Replacements in an antibody Fv directed at ribonuclease H

The surface this antibody Fv covers on bacterial ribonuclease H spans β-strands, a helix near the C-terminus and neighbouring loops, mixing charged and nonpolar side chains. All structures and binding effects described here come from a predictive model, not from experiment.

Target sequence: MGEIQIYTDGSSRGNPGPGGFGTILVGGKRQKEISGGFRRTTNNRMELLAVIVGLEALKLPNLKVLVVSDSKYVVDAVEKGWIVNWQKRGYAKVKNPDLWKRFMQVYAKHQVRFQWVKGHNNHPMNERCDKLAYAAASSNPTAIDHGFEAMERSGLL

Starting design: VH: DVQLVESGGGLVQPGGSRKLSCAASGFTFSNHNMHWVRQAPEKGLEWVAYIDSAGDIKYYADTVKGRFTISRDNPKNTLFLQMTSLRSEDTAMYYCARAARGGFILDSAMDVWGAGTTVTVSS VL: DIQLTQSPASLAVSLGQRVTISCRASESDLYLFFDGVQWYQQKPGQPPKLLIYATDKLHSGVPARFSGSGSGTDFSLNIHPVEEDDIAMYFCQQRDSLYWTFGGGTKLEIK

Structure prediction before any mutation:
Amino acid sequence: MGEIQIYTDGSSRGNPGPGGFGTILVGGKRQKEISGGFRRTTNNRMELLAVIVGLEALKLPNLKVLVVSDSKYVVDAVEKGWIVNWQKRGYAKVKNPDLWKRFMQVYAKHQVRFQWVKGHNNHPMNERCDKLAYAAASSNPTAIDHGFEAMERSGLL
Amino acid sequence: DVQLVESGGGLVQPGGSRKLSCAASGFTFSNHNMHWVRQAPEKGLEWVAYIDSAGDIKYYADTVKGRFTISRDNPKNTLFLQMTSLRSEDTAMYYCARAARGGFILDSAMDVWGAGTTVTVSS
Amino acid sequence: DIQLTQSPASLAVSLGQRVTISCRASESDLYLFFDGVQWYQQKPGQPPKLLIYATDKLHSGVPARFSGSGSGTDFSLNIHPVEEDDIAMYFCQQRDSLYWTFGGGTKLEIK
């Protein structure tokens, strides 16, 4: 069984502001597009959520997965091993701990590696994800990023 | 009430052109991805085209690719299908359909359909 | 691209009976990131109406006598008990990458 590719992008109209993500899974001859928008969120939350949603869409365990992202925020945290230390410390002083906990749950199910790509650099699949994320952010989204809005109200951002 | 109303059908000669319209009401049209689906007389359903909520992403069935163009005018709550180089095989009832929204798996289901408009391609 | 094959093409049953309509996908690799099969009802002279989404989820307002099931390449729509109002064509549908594919349809009649 070959490696599954997951292409991701996040977007926001303001930071914080309306935001969206775009995710494309490719396996064999198949591909699947996923997107979603939120009324108030951040760019980094959408970049990370795009990855989480892609991994959660996998229906088999223990797959070999390549995640392609233009987010240094996400890629460095995984590839440099920061998330292991964050988990050991209960995510103390870590941005977006709700999403990182969710990420670790699905990340552990698979053999996942990351590839960083420079944004806006003629990568057709990343350009498609960018369009999906932008369209979602621009659709007057009404969905609530509960983790973000709860933290904003309590001053924990 | 949520409603989709198609118009612009009729009789057309092979090789001709026709533009279909779909007027949306009762929901925020600009928040929804949309489809065209057709049904030949006494036949099954065939997906024709898709357009995202912003009008940036468009997909077509292989049977119509290069001949049909889906578009939308969000301020006017209207979806369009421009058809060219029409063939007898394009004779069908044409339905406008709204993609269902929900969760992170989007656009698989079509939860609202119009009553359709008939295109007849005949010499 | 996926082809969806429905069976039977038509059937006639008595009121109150159970009906099972089958939908088979031509390829199984959809199961890697599967989003399910949809079922639609089309009564004579009417547009299609969504019954079931994501294989087994009942759309809002649809009677509980309709149900869906399936996995891999094999999917079913069940109607029990069959009522006169159920005279219709039934279509399965799946998203296949960048395409939406419908089955050929099943005509249900009451004896």

Numbering is sequential along each chain. Binder residues are marked VH or VL, and all others are the target's. Each trial modifies the reference, meaning the best design so far, and is compared with it.

1. What does VH Asn31Ser do in CDR-H1? Prediction: binding is improved. The asparagine rests against Ser139 in a target loop, whereas the serine hydrogen-bonds to that residue's backbone. The shorter polar side chain may simply fit more easily. This design becomes the reference.

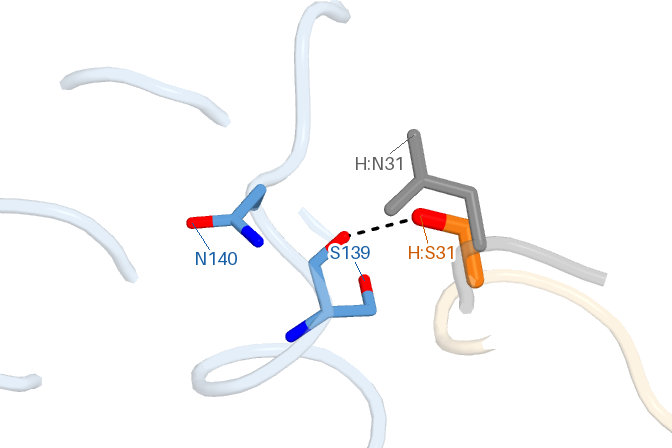
VH Asn31Ser beside Ser139 and Asn140, with the old side chain gray, the new one orange and target residues blue. Throughout, dashed lines are the polar contacts of just the one model drawn; the text goes by what most predictions agree on, which may be fewer bonds.

2. What follows from combining VH Phe104Ile in CDR-H3, VL Leu30Gly in CDR-L1 and VL Leu98Thr in CDR-L3? Prediction: binding is reduced. VH residue 104 keeps target Phe21 but loses Ile34 and Val53, VL residue 30 leaves Arg30, and VL residue 98 remains marginal. CDR-H2 also loses contact with target Lys131, Leu132 and Ala135, despite gains elsewhere. Lost packing may be responsible, but no single replacement can be blamed.

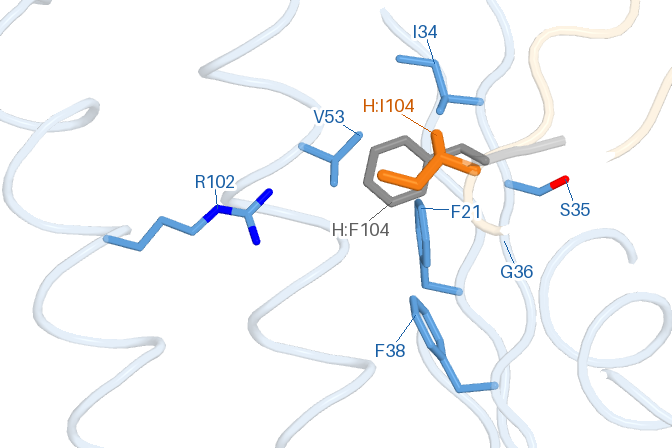
VH Phe104Ile with target Phe21, Ile34 and Val53.

3. How does VH Asp52Tyr fare in CDR-H2? Prediction: the Fv binds more weakly. The aspartate only grazes target Ala135, while the tyrosine hydrogen-bonds to Glu33 and lies against Leu132. These added contacts do not explain the decline.

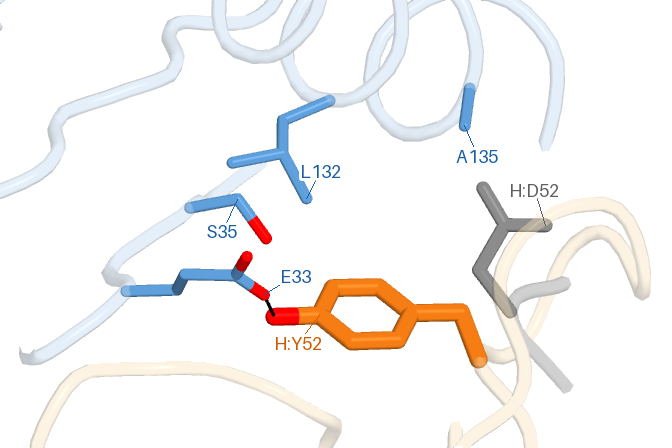
VH Asp52Tyr with target Glu33, Leu132 and Ala135.

4. What if VH Ser31Ala, VL Phe33Asp and VL Leu98Ile come together? Prediction: binding is greatly reduced, and the Fv cannot be placed reliably. In the reference, VL Phe33 of CDR-L1 lies across target Leu25, Val26, Gly27, Arg30 and Lys32. A small, charged aspartate probably substitutes poorly for that ring, and alanine lacks serine's hydroxyl, but the effects cannot be separated.

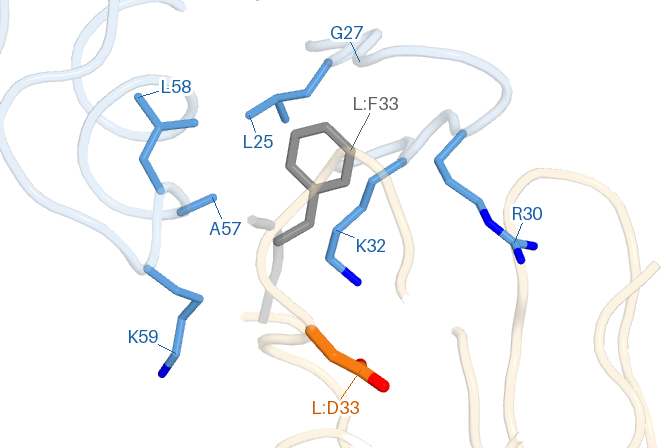
VL Phe33Asp, laid onto the earlier design's pose, near target Leu25, Arg30 and Lys32.

5. Does VH Ser30Asp in CDR-H1 make a difference? Prediction: binding is reduced. The serine brushes target Ser139 and Asn140, the aspartate only Asn140, and VH Ala54 loses its contact with Ala135. The charge may shift the neighbouring loop off the helix.

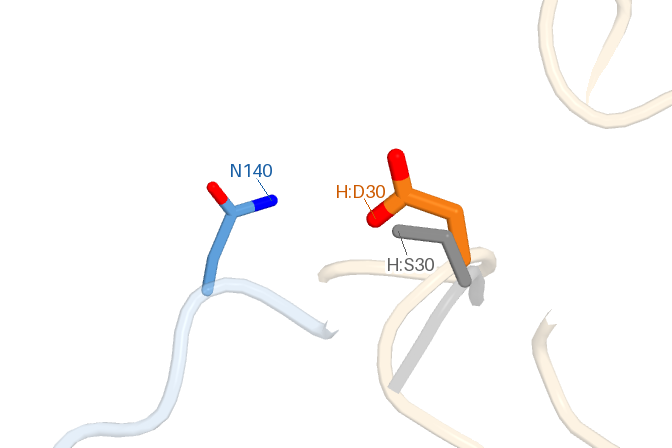
VH Ser30Asp beside target Asn140.

6. How does CDR-L1 respond to VL Phe33His, VL Phe34Trp and VL Asp35Tyr? Prediction: the Fv binds far more weakly, with no dependable arrangement on the target. The replacements make the ring at VL 33 more polar, enlarge its lightly engaged neighbour and remove the charge paired with target Lys32. Any of these could contribute.

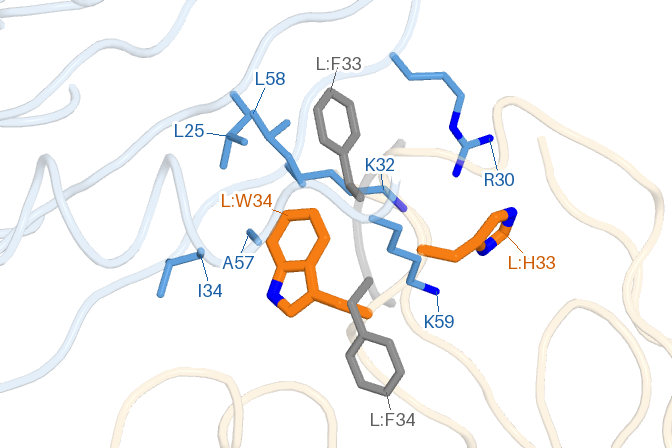
VL Phe33His and VL Phe34Trp with target Leu25, Arg30, Lys32 and Lys59.

7. What comes of VL Asp96Gly in CDR-L3? Prediction: binding is sharply reduced. The aspartate forms a salt bridge with target Arg30, and with glycine the Fv's position becomes uncertain. The lost charge pair is a likely cause, though glycine may also loosen the loop.

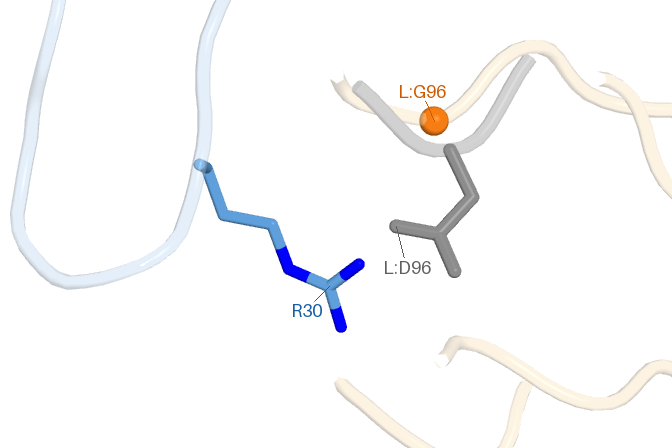
VL Asp96Gly, laid onto the earlier design's pose, beside target Arg30.

8. What about VH Ile105Leu in CDR-H3? Prediction: binding is reduced. Neither isomer touches the target consistently, so the contacts offer no explanation.

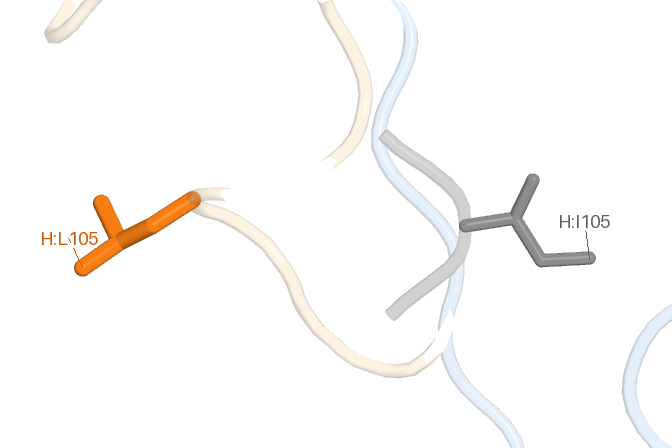
VH Ile105Leu, with the old binder laid onto the new pose and no target residue near enough to draw.

9. What happens with VH Gly103Pro, VH Phe104Ile and VL Tyr31Glu? Prediction: the Fv binds much more tightly. In CDR-H3, the proline meets target Ala143 where glycine has no steady partner, and the isoleucine retains only Phe21. VH Arg101 gains a hydrogen bond to target Ser139, while VL residue 31 still just skims Lys59. Proline may stiffen the loop in a useful shape, but its contribution is not isolated. All three replacements enter the reference.

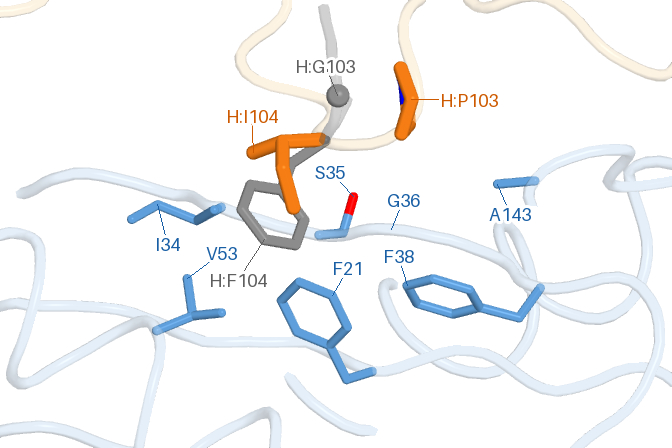
VH Gly103Pro and VH Phe104Ile with target Phe21, Ile34, Val53 and Ala143.

10. Where does VH Ile105Lys lead? Prediction: binding is greatly reduced. In the present reference, the isoleucine lies along target Ser35 and Gly36, with a backbone-to-backbone hydrogen bond to Ser35. Lysine hardly reaches Ser35, and the salt bridge from VL Asp29 to target Arg30 also disappears. β-branched residues favor an extended backbone, which may be why isoleucine outperforms both lysine and leucine.

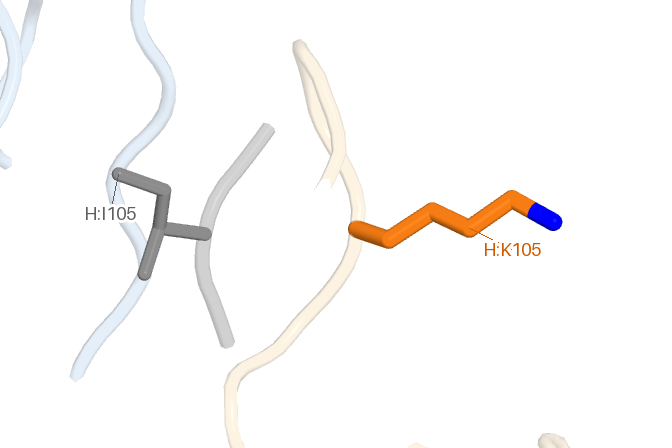
VH Ile105Lys, with the old binder laid onto the new pose and no target residue within drawing range.

11. What is the joint effect of VH Ser31Asn, VH Leu106Asn and VL Asp96Thr? Prediction: the Fv binds far more weakly. VH Asn31 keeps the hydrogen bond to target Ser139, so that bond does not require serine. VH residue 106 in CDR-H3 loses its nonpolar contact with Ile34, and VL Thr96 touches Arg30 without pairing with its charge. These two losses seem the likelier causes, the latter agreeing with trial 7.

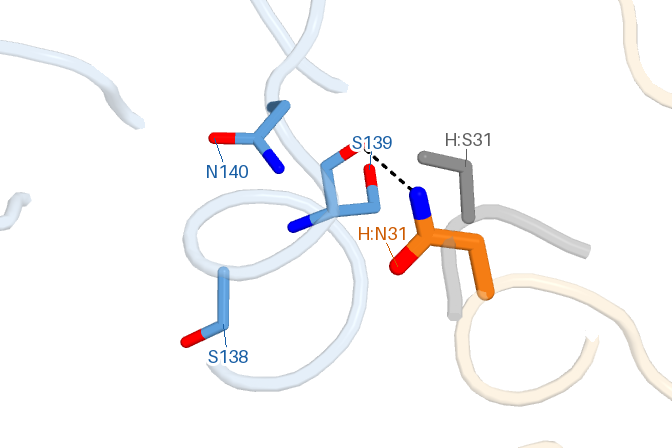
VH Ser31Asn with target Ser138, Ser139 and Asn140.

12. How does VL Arg95Tyr play out in CDR-L3? Prediction: binding is strongly reduced. Arginine forms a salt bridge with Glu33 on a target strand, which the neutral tyrosine scarcely contacts. New VL contacts with target Gly27 and Gln31 do not compensate, suggesting that the positive charge matters.

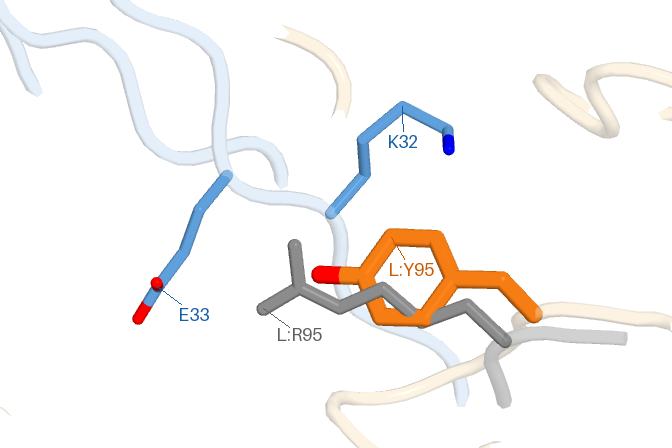
VL Arg95Tyr with target Lys32 and Glu33.

13. Does VH Asp56Glu in CDR-H2 alter anything? Prediction: binding is essentially unchanged. Aspartate rests against target Lys131, while glutamate lightly touches Lys131 and Tyr134. Keeping a negative charge near the lysine may be sufficient. The reference retains aspartate.

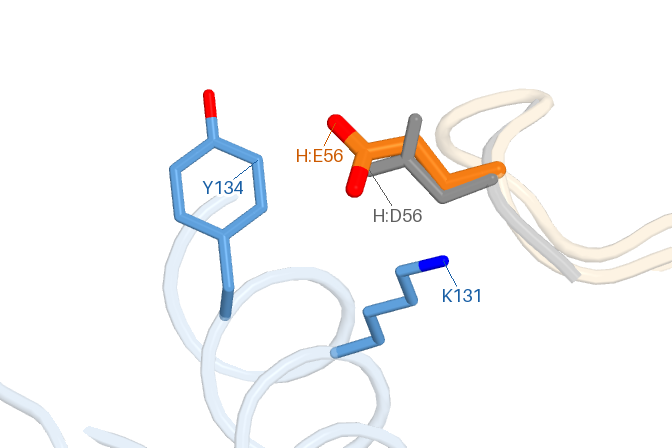
VH Asp56Glu with target Lys131 and Tyr134.

14. What results from VH Ala54Val in the same loop? Prediction: binding is improved. Both side chains sit against Tyr134 and Ala135 of the target helix, where valine's extra methyl groups plausibly fill the space better. VH Ser31 also gains a hydrogen bond to target Asn140, although VL Leu32 loses Leu63. Valine joins the reference.

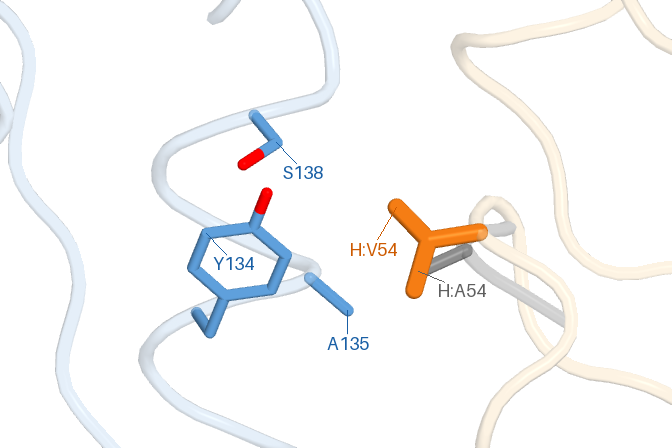
VH Ala54Val with target Tyr134, Ala135 and Ser138.

15. What do VH Ser30Arg, VH Tyr59Asn and VH Arg101Asn do together? Prediction: binding is greatly reduced. VH residue 30 stays peripheral. VH Tyr59 in CDR-H2 hydrogen-bonds to target Glu33 and Arg128, and VH Arg101 to Ser139, but neither asparagine holds a lasting contact. They are probably too short, though the loss cannot be apportioned among the three replacements.

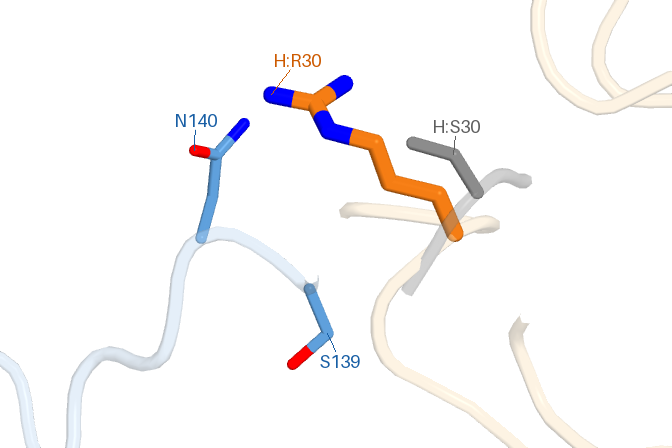
VH Ser30Arg with target Ser139 and Asn140.

The best design comes from trial 14 and is predicted to bind much more tightly than the start, with a confidently modelled interface. It carries VH Asn31Ser, VH Ala54Val, VH Gly103Pro, VH Phe104Ile and VL Tyr31Glu.

Final design: VH: DVQLVESGGGLVQPGGSRKLSCAASGFTFSSHNMHWVRQAPEKGLEWVAYIDSVGDIKYYADTVKGRFTISRDNPKNTLFLQMTSLRSEDTAMYYCARAARGPIILDSAMDVWGAGTTVTVSS VL: DIQLTQSPASLAVSLGQRVTISCRASESDLELFFDGVQWYQQKPGQPPKLLIYATDKLHSGVPARFSGSGSGTDFSLNIHPVEEDDIAMYFCQQRDSLYWTFGGGTKLEIK

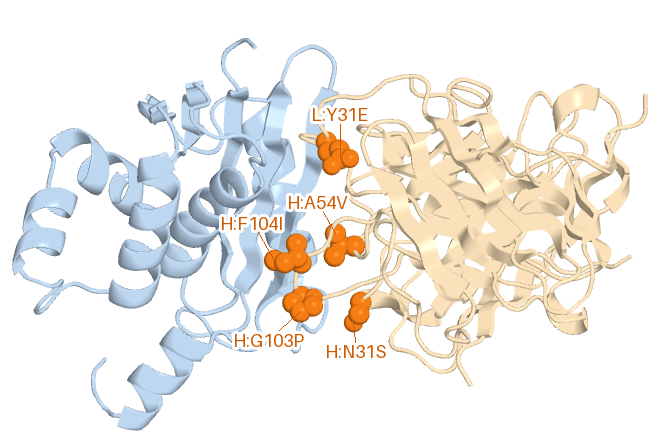
The final complex, with the target pale blue, the binder pale orange and side chains that differ from the start as orange spheres.

What, then, does this target want? Along its strands, the predictions favor complementary charges: VL Asp96 for Arg30, VL Arg95 for Glu33 and, less certainly, VL Asp35 for Lys32. They also favor nonpolar packing, with β-branched VH Ile105 along Ser35 and, judging from combined replacements, VL Phe33 over Leu25 and VH Leu106 against Ile34.

At the helix and its following loop, they favor compact, nonpolar VH Val54 and small, polar VH Ser31, probably supported by the far-reaching hydrogen bonds of VH Tyr59 and VH Arg101. VH Pro103, VH Ile104 and VL Glu31 are favored as a set. The predictions argue against neutralizing the salt bridges, making the packing residues polar, or placing aspartate at VH 30 or tyrosine at VH 52, even though that tyrosine adds contacts.